# Mutating an antibody Fv against an OmpA family protein

The target is an OmpA family protein from Rhodospirillales.

Target sequence: MRLSRRPFLALAGAGLLAACEQQTQPATGMLPPEASVVLRATFAFNSYRLPPGSDAELDALAQAMSSGPQLQLAQFDINGHTDVVGRLGYNMGLSMLRAGAVVDALVSRGVIATRLRPQGFGPLQLLDPANPRSGVNRRVEVVARYA

Starting Fv, with each chain numbered sequentially: VH: QVQLVQSGAEVKKPGSSVKVSCKASGYTFTSYYMHWVRQAPGQGLEWIGYIYPGDGYTEYNQKFKDKATITADESTNTAYMELSSLRSEDTAVYYCARTKRALDYWGQGTLVTVSS VL: DIQMTQSPSTLSASVGDRVTITCSASSSVNNVHWYQQKPGKAPKLLIYTVDNLQSGVPARFSGSGSGTEFTLTISSLQPDDFATYYCHQGSDDSWTFGQGTKVEVK

Computed backbone of the complex, before any changes:
């Protein structure tokens, strides 16, 4: 069971980060569906340094994870990604390093480390499959899980 | 609906070459890596290499770098692996397999037998 | 290259048994996959990325592990589960398989 992989989140403490946000919630007391967000700042080619301008997104995300009504009980997959340029095995490692950089940034903002699972997908889950070399693919995706 | 159909079994003499085909259907061929894996009789699985058909980029297991050549033809949605300078120890079933997160779809295998 | 070593090489079991197969990596990996293979057939993906069940695979199969140690578990062995199982790492450029574990009728 999977949610849409393209939610957009509103900034400023709404619990999800994006310029445009769509969120589906069960109305009948069922468990909340998984939610995901793509950090808007993209990684430079061949780098796992957090992009300039990511602090605001990470601040809001960490606050939502720690005290937000929807996310404070969730666990999170922190999924790193690359474009297709270069060796596949190298990109698997680079994507793991990107996920790790986001984990470290969230932990430094007070998120409990055991709630965060870094994963590296290399170029195997492109955001924009029509443009496999595009920088939009060089990203980290945060996926909430409950239970 | 995803399907990988490989060419039929081959019997070859030592020193010759063989080209195995893997025709893909049911997905966008150029958007997924295609791997080749072999299995000698009674043995385990051994990775040979891959191609990204969208740009033709290949990588090989160092053991097979001078043995195998992997190509793709996006007009026919077909990946190929050519084995050169065949020896009896190249006798194996050769598989193509697509990667999404892992090798999620496999061809049926092509037996290549190398005998004097 | 990262070596993947499976244990045991052969396992005799009865229907209903809990079966555990382990896979040890020579260095840390994070993308470990499990495949089932029956004689004369291509391998079939069971578990991807340590613990994710592939669509259409029965819930009695599960995966776990981290670092260098990984496990495939069959909670209650069924007649259809007698086969050879392979672990596989996709964390570097070597794409290494374990040597396989044959699960056979006791």
């Amino acid at each position: 069971m999977r949610l849409s992989r393209r939610p957009f989140l509103a900034l400023a403490g709404a619990g999800l980060l994006a310029a445009c946000e769509q969120q589906t919630q069960p109305a009948t007391g069922m468990l909340p569906p998984e939610a995901s967000v793509v950090l808007r700042a993209t990684f430079a080619f061949n780098s796992y340094r957090l992009p300039p301008g990511s602090d605001a997104e990470l601040d809001a995300l960490a606050q939502a994870m720690s005290s937000g009504p929807q996310l404070q009980l969730a666990q999170f997959d922190i999924n790193g990604h690359t474009d297709v340029v270069g060796r596949l095995g190298y990109n698997m490692g680079l994507s793991m390093l990107r996920a790790g950089a986001v984990v470290d940034a969230l932990v430094s903002r007070g998120v409990i480390a055991t709630r965060l699972r870094p994963q590296g997908f290399g170029p195997l889950q492109l955001l924009d499959p029509a443009n496999p070399r595009s920088g939009v693919n060089r990203r980290v995706e945060v996926v909430a899980r409950y239970a | 609906q995803v399907q990988l159909v490989q060419s039929g079994a081959e019997v070859k003499k030592p020193g010759s070459s063989v080209k195995v085909s893997c025709k893909a259907s049911g997905y966008t061929f150029t958007s997924y890596y295609m791997h080749w894996v072999r299995q000698a009789p009674g043995q385990g699985l051994e990775w040979i290499g891959y191609i990204y058909p969208g740009d033709g980029y290949t990588e090989y297991n160092q053991k097979f770098k001078d043995k195998a050549t992997i190509t793709a033809d996006e007009s026919t949605n077909t990946a190929y692996m050519e084995l050169s300078s065949l020896r009896s120890e190249d006798t194996a079933v050769y598989y193509c397999a697509r990667t999404k997160r892992a090798l999620d779809y496999w061809g049926q295998g092509t037996l290549v037998t190398v005998s004097s | 290259d990262i070596q993947m070593t499976q244990s045991p090489s052969t396992l005799s079991a009865s229907v209903g048994d809990r079966v555990t197969i382990t896979c040890s990596a020579s260095s840390s990996v994070n993308n470990v996959h499990w495949y089932q293979q029956k004689p004369g057939k291509a391998p079939k993906l069971l578990i991807y990325t340590v613990d994710n069940l592939q669509s259409g695979v029965p819930a009695r199969f599960s995966g776990s592990g981290s670092g260098t140690e990984f496990t495939l578990t069959i909670s209650s062995l069924q007649p259809d589960d007698f086969a050879t199982y392979y672990c596989h790492q996709g964390s570097d450029d070597s794409w290494t398989f374990g040597q396989g574990t044959k699960v056979e009728v006791k």

The structures and outcomes here are all predictions, with no binding measurements behind them.

## Light D51→S

What does light D51→S do in CDR-L2? The calculation favors it over the starting design, making it the reference, or best design so far.

The salt bridge to target R117 becomes a hydrogen bond. Light N52 now also bonds to R117, light T49 meets target Q119, and the heavy K100 backbone bonds to target Q125, though light N31 loses its bond to the target G120 backbone. The smaller serine may let its neighbors settle closer.

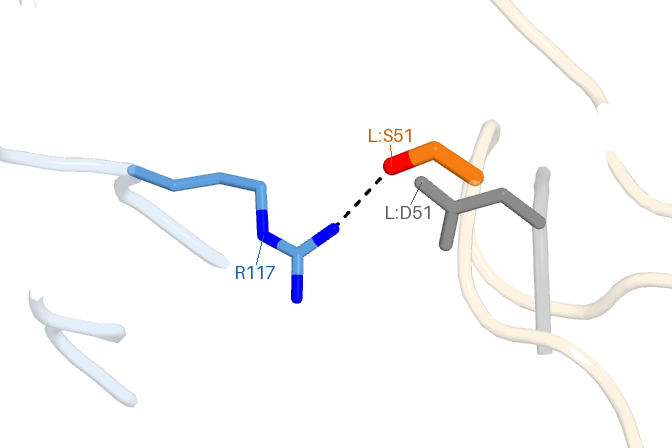
Light D51→S beside target R117, with the old side chain gray, the new one orange and target residues blue. Dashes in these pictures mark polar contacts in a single prediction; a bond that most other predictions lack is treated as absent in the text.

## Light Q54→E and W95→I

How do light Q54→E in CDR-L2 and W95→I in CDR-L3 fare together? The pair is strongly disfavored by the calculation.

Neither residue at position 54 holds a steady contact. W95, however, lies against target L88 and M92, and isoleucine reaches neither. Light D93 also stops packing against target G89. The missing ring is the likelier cause, though this trial cannot separate the mutations.

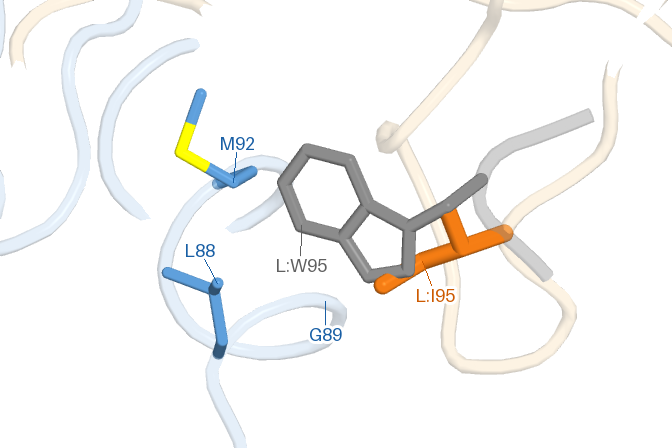
Light W95→I with target L88, G89 and M92.

## Light G90→I

What happens with light G90→I in CDR-L3? The predicted effect is neutral, so the reference stays.

Glycine only grazes target M92, whereas isoleucine rests against it. Meanwhile, light D93 loses its packing and hydrogen bond with target G89. The gain and loss may cancel.

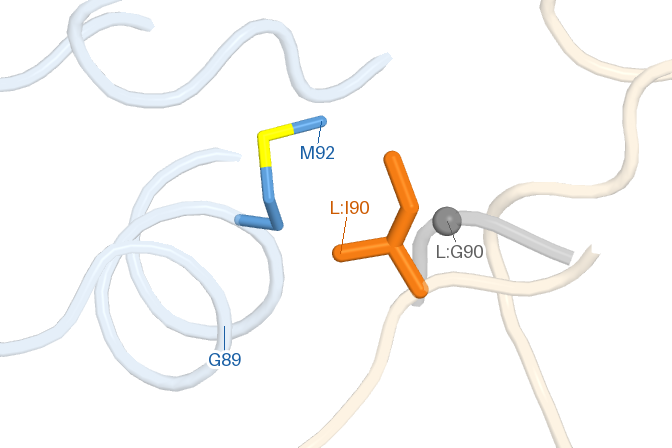
Light G90→I with target G89 and M92.

## Heavy R101→L

Where does heavy R101→L, in CDR-H3, leave the design? It is expected to be a much weaker binder.

Leucine touches target F121 and Q125, just as arginine does. The losses are elsewhere: heavy K100 to target Q125, light T49 to target Q119, and light S51 to target R117. Arginine's length or charge may help position the surrounding loops.

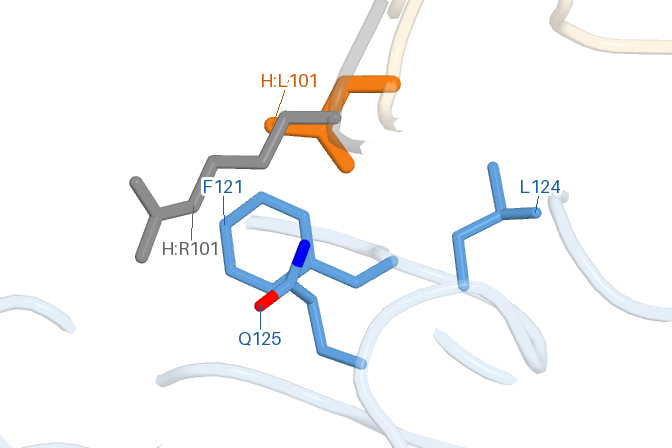
Heavy R101→L with target F121, L124 and Q125.

## Light Q54→E and G90→I

What comes of combining light Q54→E with G90→I? The model rates it about level with the reference, and neither mutation is kept.

E54 has no steady partner, and I90 only brushes target G89 and M92. Light D93 lets go of G89, while light D92 gains a salt bridge to target R87 and contact with Y90. CDR-L3 seems to swap contacts without net benefit.

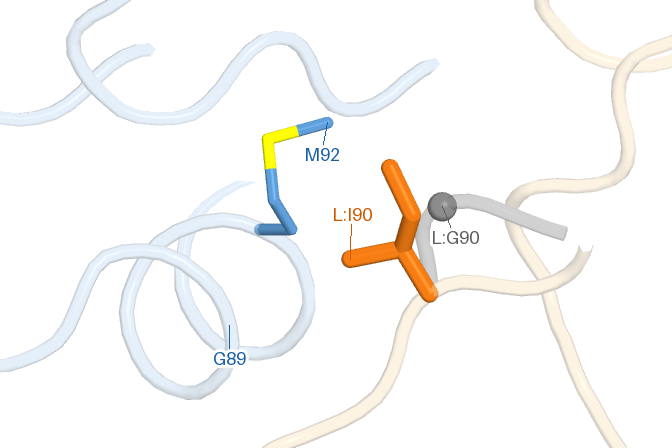
Light G90→I near target G89 and M92.

## Light N30→Y and S51→W

How does the Fv respond to light N30→Y in CDR-L1 plus S51→W? Predicted binding is essentially unchanged, and the reference stands.

Y30 keeps the contact with target M96, adds M92, and hydrogen-bonds to the backbone of M92 and G93. W51 trades the hydrogen bond to target R117 for packing against R117 and Q119, and light N31 regains its bond to target G120. Both rings appear to fit, but extra contact brings no predicted advantage.

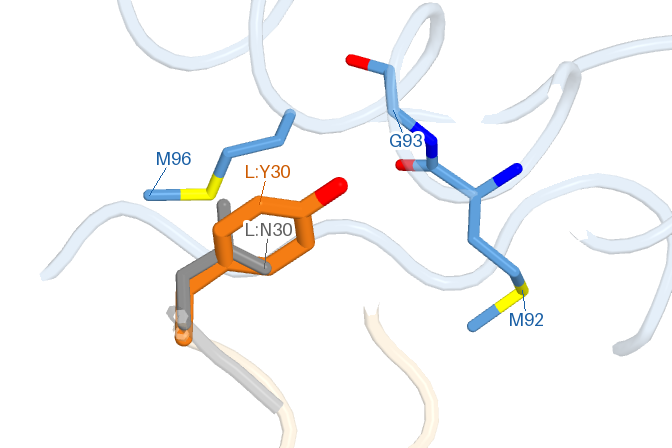
Light N30→Y with target M92, G93 and M96.

## Light W95→I

What does light W95→I do alone? It makes the design far less likely to bind, by the model.

The contacts with target L88 and M92 vanish again, as does light D93's packing against target G89. Light N31 picks up M92, apparently too little to cover this hydrophobic patch. A large predicted loss therefore occurs even without Q54→E.

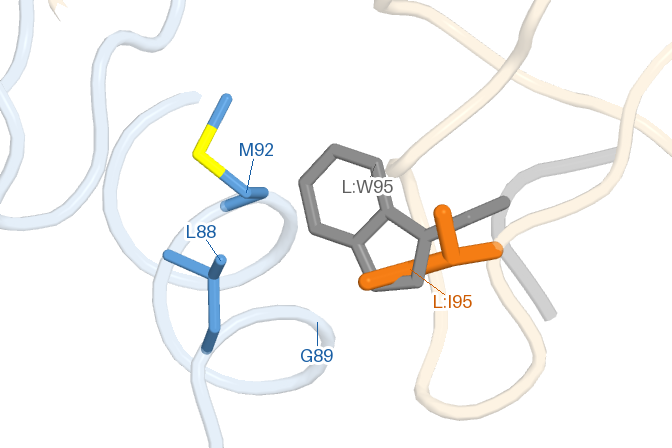
Light W95→I near target L88, G89 and M92.

## Heavy R101→L and light D93→S

What if heavy R101→L is paired with light D93→S in CDR-L3? The result is a much poorer predicted binder.

L101 still touches target F121 and Q125, but heavy K100 loses its bond to Q125. Short, neutral S93 gives up all the aspartate's contacts with target R87 and G89, including the R87 salt bridge. Since R101→L is costly alone, the serine's share is unclear.

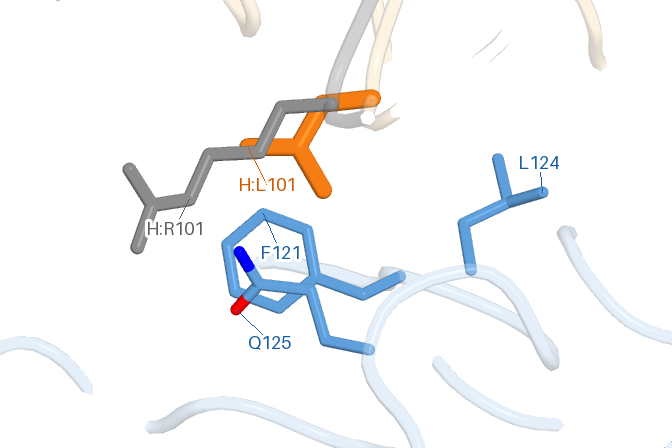
Heavy R101→L alongside target F121, L124 and Q125.

## Light N52→A

How does light N52→A play out in CDR-L2? The predicted effect is strongly negative.

Asparagine hydrogen-bonds to target R117 and Q119, which a methyl group cannot do. The contacts from light T49 to Q119 and heavy K100 to target Q125 also go, and a new bond from light D93 to the target Y90 backbone does not compensate. The amide probably anchors CDR-L2 on this strand.

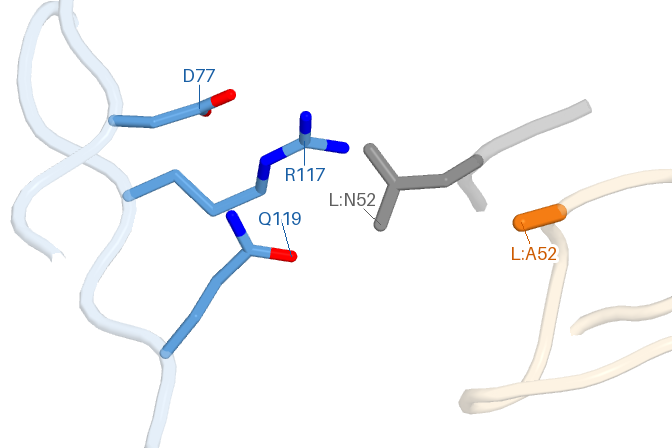
Light N52→A with target D77, R117 and Q119.

## Heavy R101→P and light N31→W

What about heavy R101→P with light N31→W in CDR-L1? The calculation disfavors this combination by a wide margin.

Proline keeps target F121 but exchanges Q125 for L124. W31 leans on target M92, which asparagine only skims. Heavy K100 and light T49 lose their contacts, as they do with R101→L. That echo points to position 101, although N31→W is never tested alone.

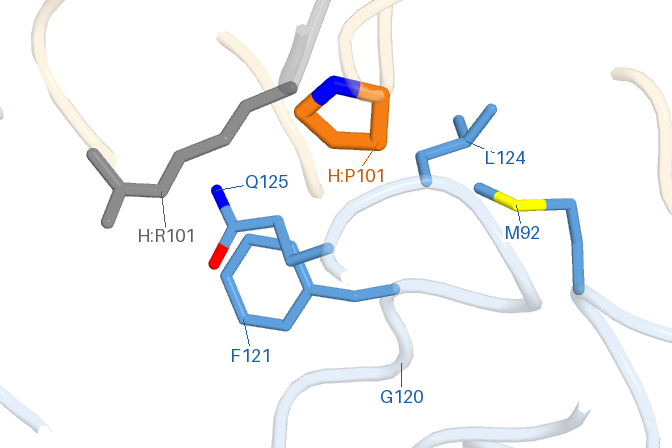
Heavy R101→P with target M92, G120, F121, L124 and Q125.

## Light G90→I and W95→I

What do light G90→I and W95→I do together? They give a better predicted binder, which becomes the reference.

I95 still has no steady contact, but I90 now reaches both target L88 and M92, the tryptophan's former partners. Light D92 takes over the target R87 salt bridge from light D93, and its backbone bonds to R87 and G89 as D93's bond to G89 disappears.

Alone, G90→I is neutral and W95→I is strongly disfavored. Removing the ring plausibly makes room for I90 to cover the patch and for the loop to resettle.

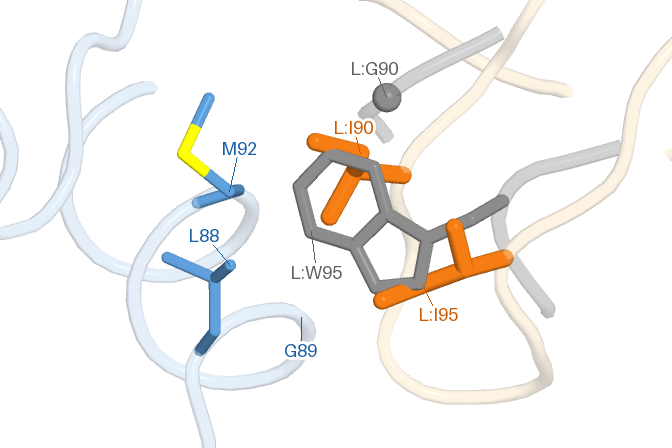
Light G90→I and W95→I with target L88, G89 and M92.

## Light N30→V

What changes with light N30→V? The calculation shows no real preference, so asparagine stays.

Valine sits against target M96 just as asparagine does. This contact seems indifferent to polarity.

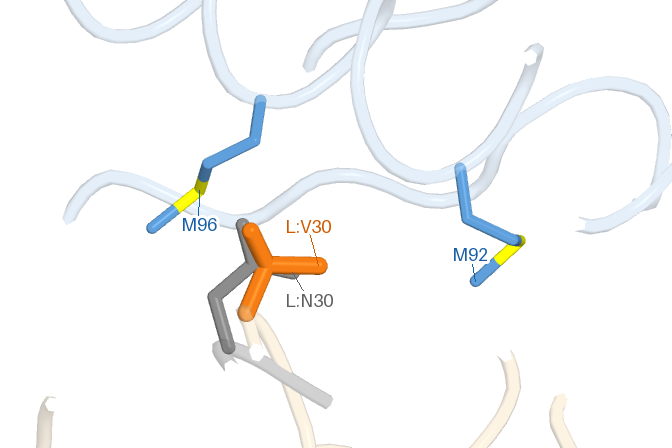
Light N30→V with target M92 and M96.

## Light S91→Q

How does light S91→Q fare in CDR-L3? The design is expected to bind far more weakly.

Both side chains merely graze target G89. Next door, though, light D92 loses its salt bridge and backbone bond to target R87, along with its contact with Y90. Light D93 recovers the salt bridge and light N31 bonds to target G120, evidently without making up the difference. The longer side chain may disturb the loop's shape.

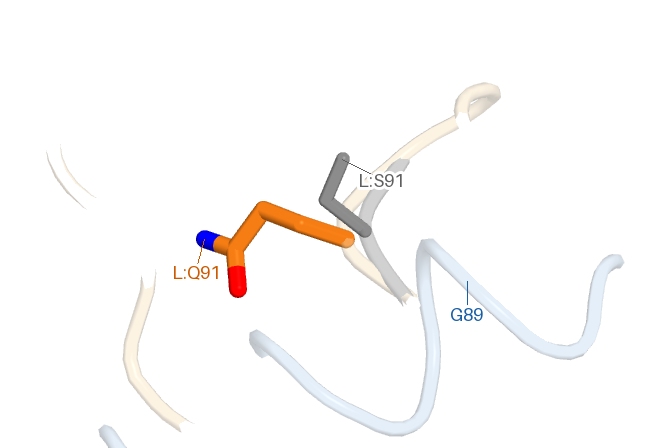
Light S91→Q beside target G89.

## Heavy Y57→D and E59→P

What follows from heavy Y57→D and E59→P in CDR-H2? The predicted effect is negative.

Aspartate loses the tyrosine's contact with target G86, and uncharged proline cannot keep the salt bridge to target R87. Light D92's backbone bond to R87 also goes. The hold on this target loop appears to loosen, and either mutation could be responsible.

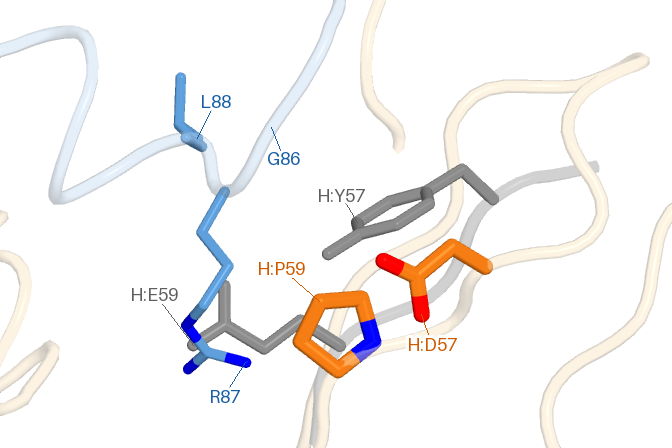
Heavy Y57→D and E59→P with target G86, R87 and L88.

## Heavy E59→D and light D92→I

Where do heavy E59→D and light D92→I lead? The design is less likely to bind, by the model.

D59 preserves its salt bridge to target R87. I92 keeps the backbone bond to R87 and the contact with target Y90, but loses its own salt bridge and the backbone bond to G89. The missing charge is a reasonable suspect, though neither mutation is isolated.

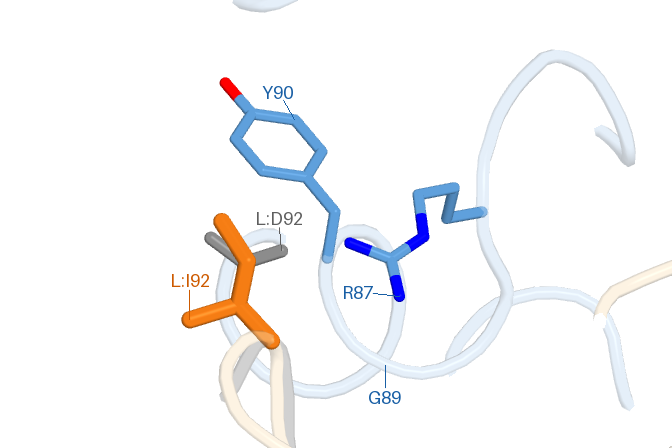
Light D92→I with target R87, G89 and Y90.

## Heavy R101→K and light N52→F

How do heavy R101→K and light N52→F compare with the reference? Together they make a poorer predicted binder.

Lysine retains the charge and the contact with target F121, and adds Q125. F52 spreads over target D77, R117 and Q119 but cannot make the amide's hydrogen bonds, and light S51 loses its bond to R117. As with N52→A, losing these polar links probably matters, although lysine may contribute.

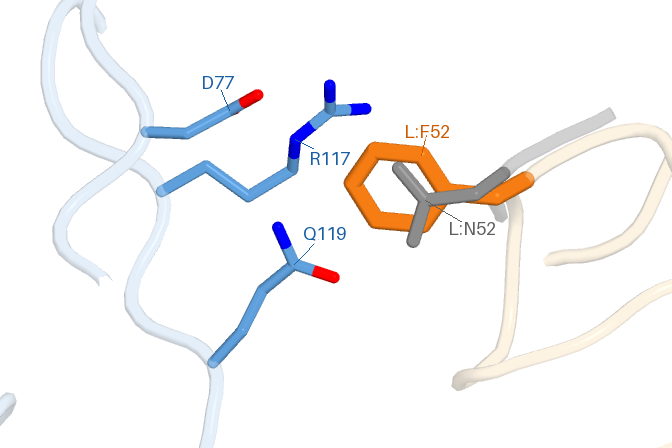
Light N52→F with target D77, R117 and Q119.

## Heavy Y33→F and light D92→F

What is the effect of heavy Y33→F in CDR-H1 with light D92→F? The pair is heavily disfavored by the calculation.

Without the hydroxyl, F33 keeps target P123 and L124 but loses L88. F92 retains both backbone bonds and target Y90, and adds G93, yet forfeits the R87 salt bridge. Both replacements of D92 remove that charge, which suggests it matters, though Y33→F may share the blame.

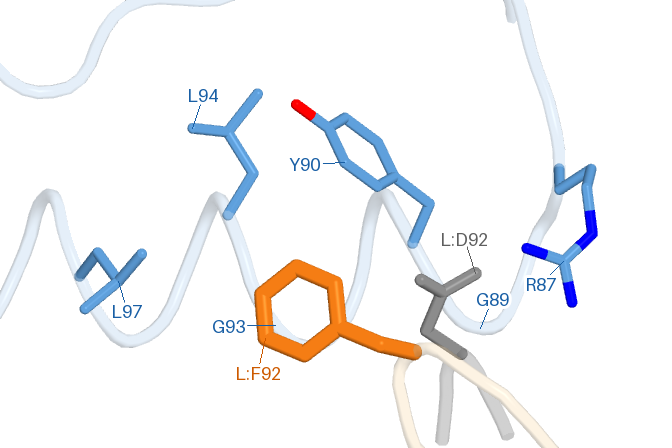
Light D92→F with target R87, G89, Y90, G93, L94 and L97.

## What this target wants from a binder

The best design carries light D51→S, G90→I and W95→I. It is a much better predicted binder than the start, and its interface is modelled with confidence.

Final sequence: VH: QVQLVQSGAEVKKPGSSVKVSCKASGYTFTSYYMHWVRQAPGQGLEWIGYIYPGDGYTEYNQKFKDKATITADESTNTAYMELSSLRSEDTAVYYCARTKRALDYWGQGTLVTVSS VL: DIQMTQSPSTLSASVGDRVTITCSASSSVNNVHWYQQKPGKAPKLLIYTVSNLQSGVPARFSGSGSGTEFTLTISSLQPDDFATYYCHQISDDSITFGQGTKVEVK

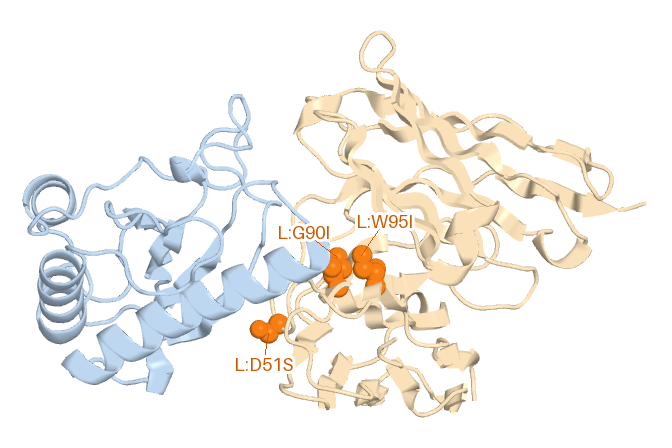
The whole final complex, with the target pale blue, the binder pale orange and the side chains that differ from the start as orange spheres.

The predictions favor hydrophobic cover on target L88 and M92, best supplied here by light I90 paired with I95. Around target R87, they favor keeping the acidic heavy E59 and light D92, with a small serine at light 91. Along target R117 and Q119, they favor serine over aspartate at light 51 and a hydrogen-bonding asparagine at light 52.

Near target F121, arginine remains the preferred residue at heavy 101. Heavy Y33, Y50, Y52 and Y57 supply aromatic contacts, and heavy D55 pairs with target R133, though none is tested alone. Light 30 appears tolerant of varied side chains.

The predictions argue against removing light W95 without filling in at light 90, putting glutamine at light 91, stripping the polar groups from light 52 or 92, and placing leucine or proline at heavy 101.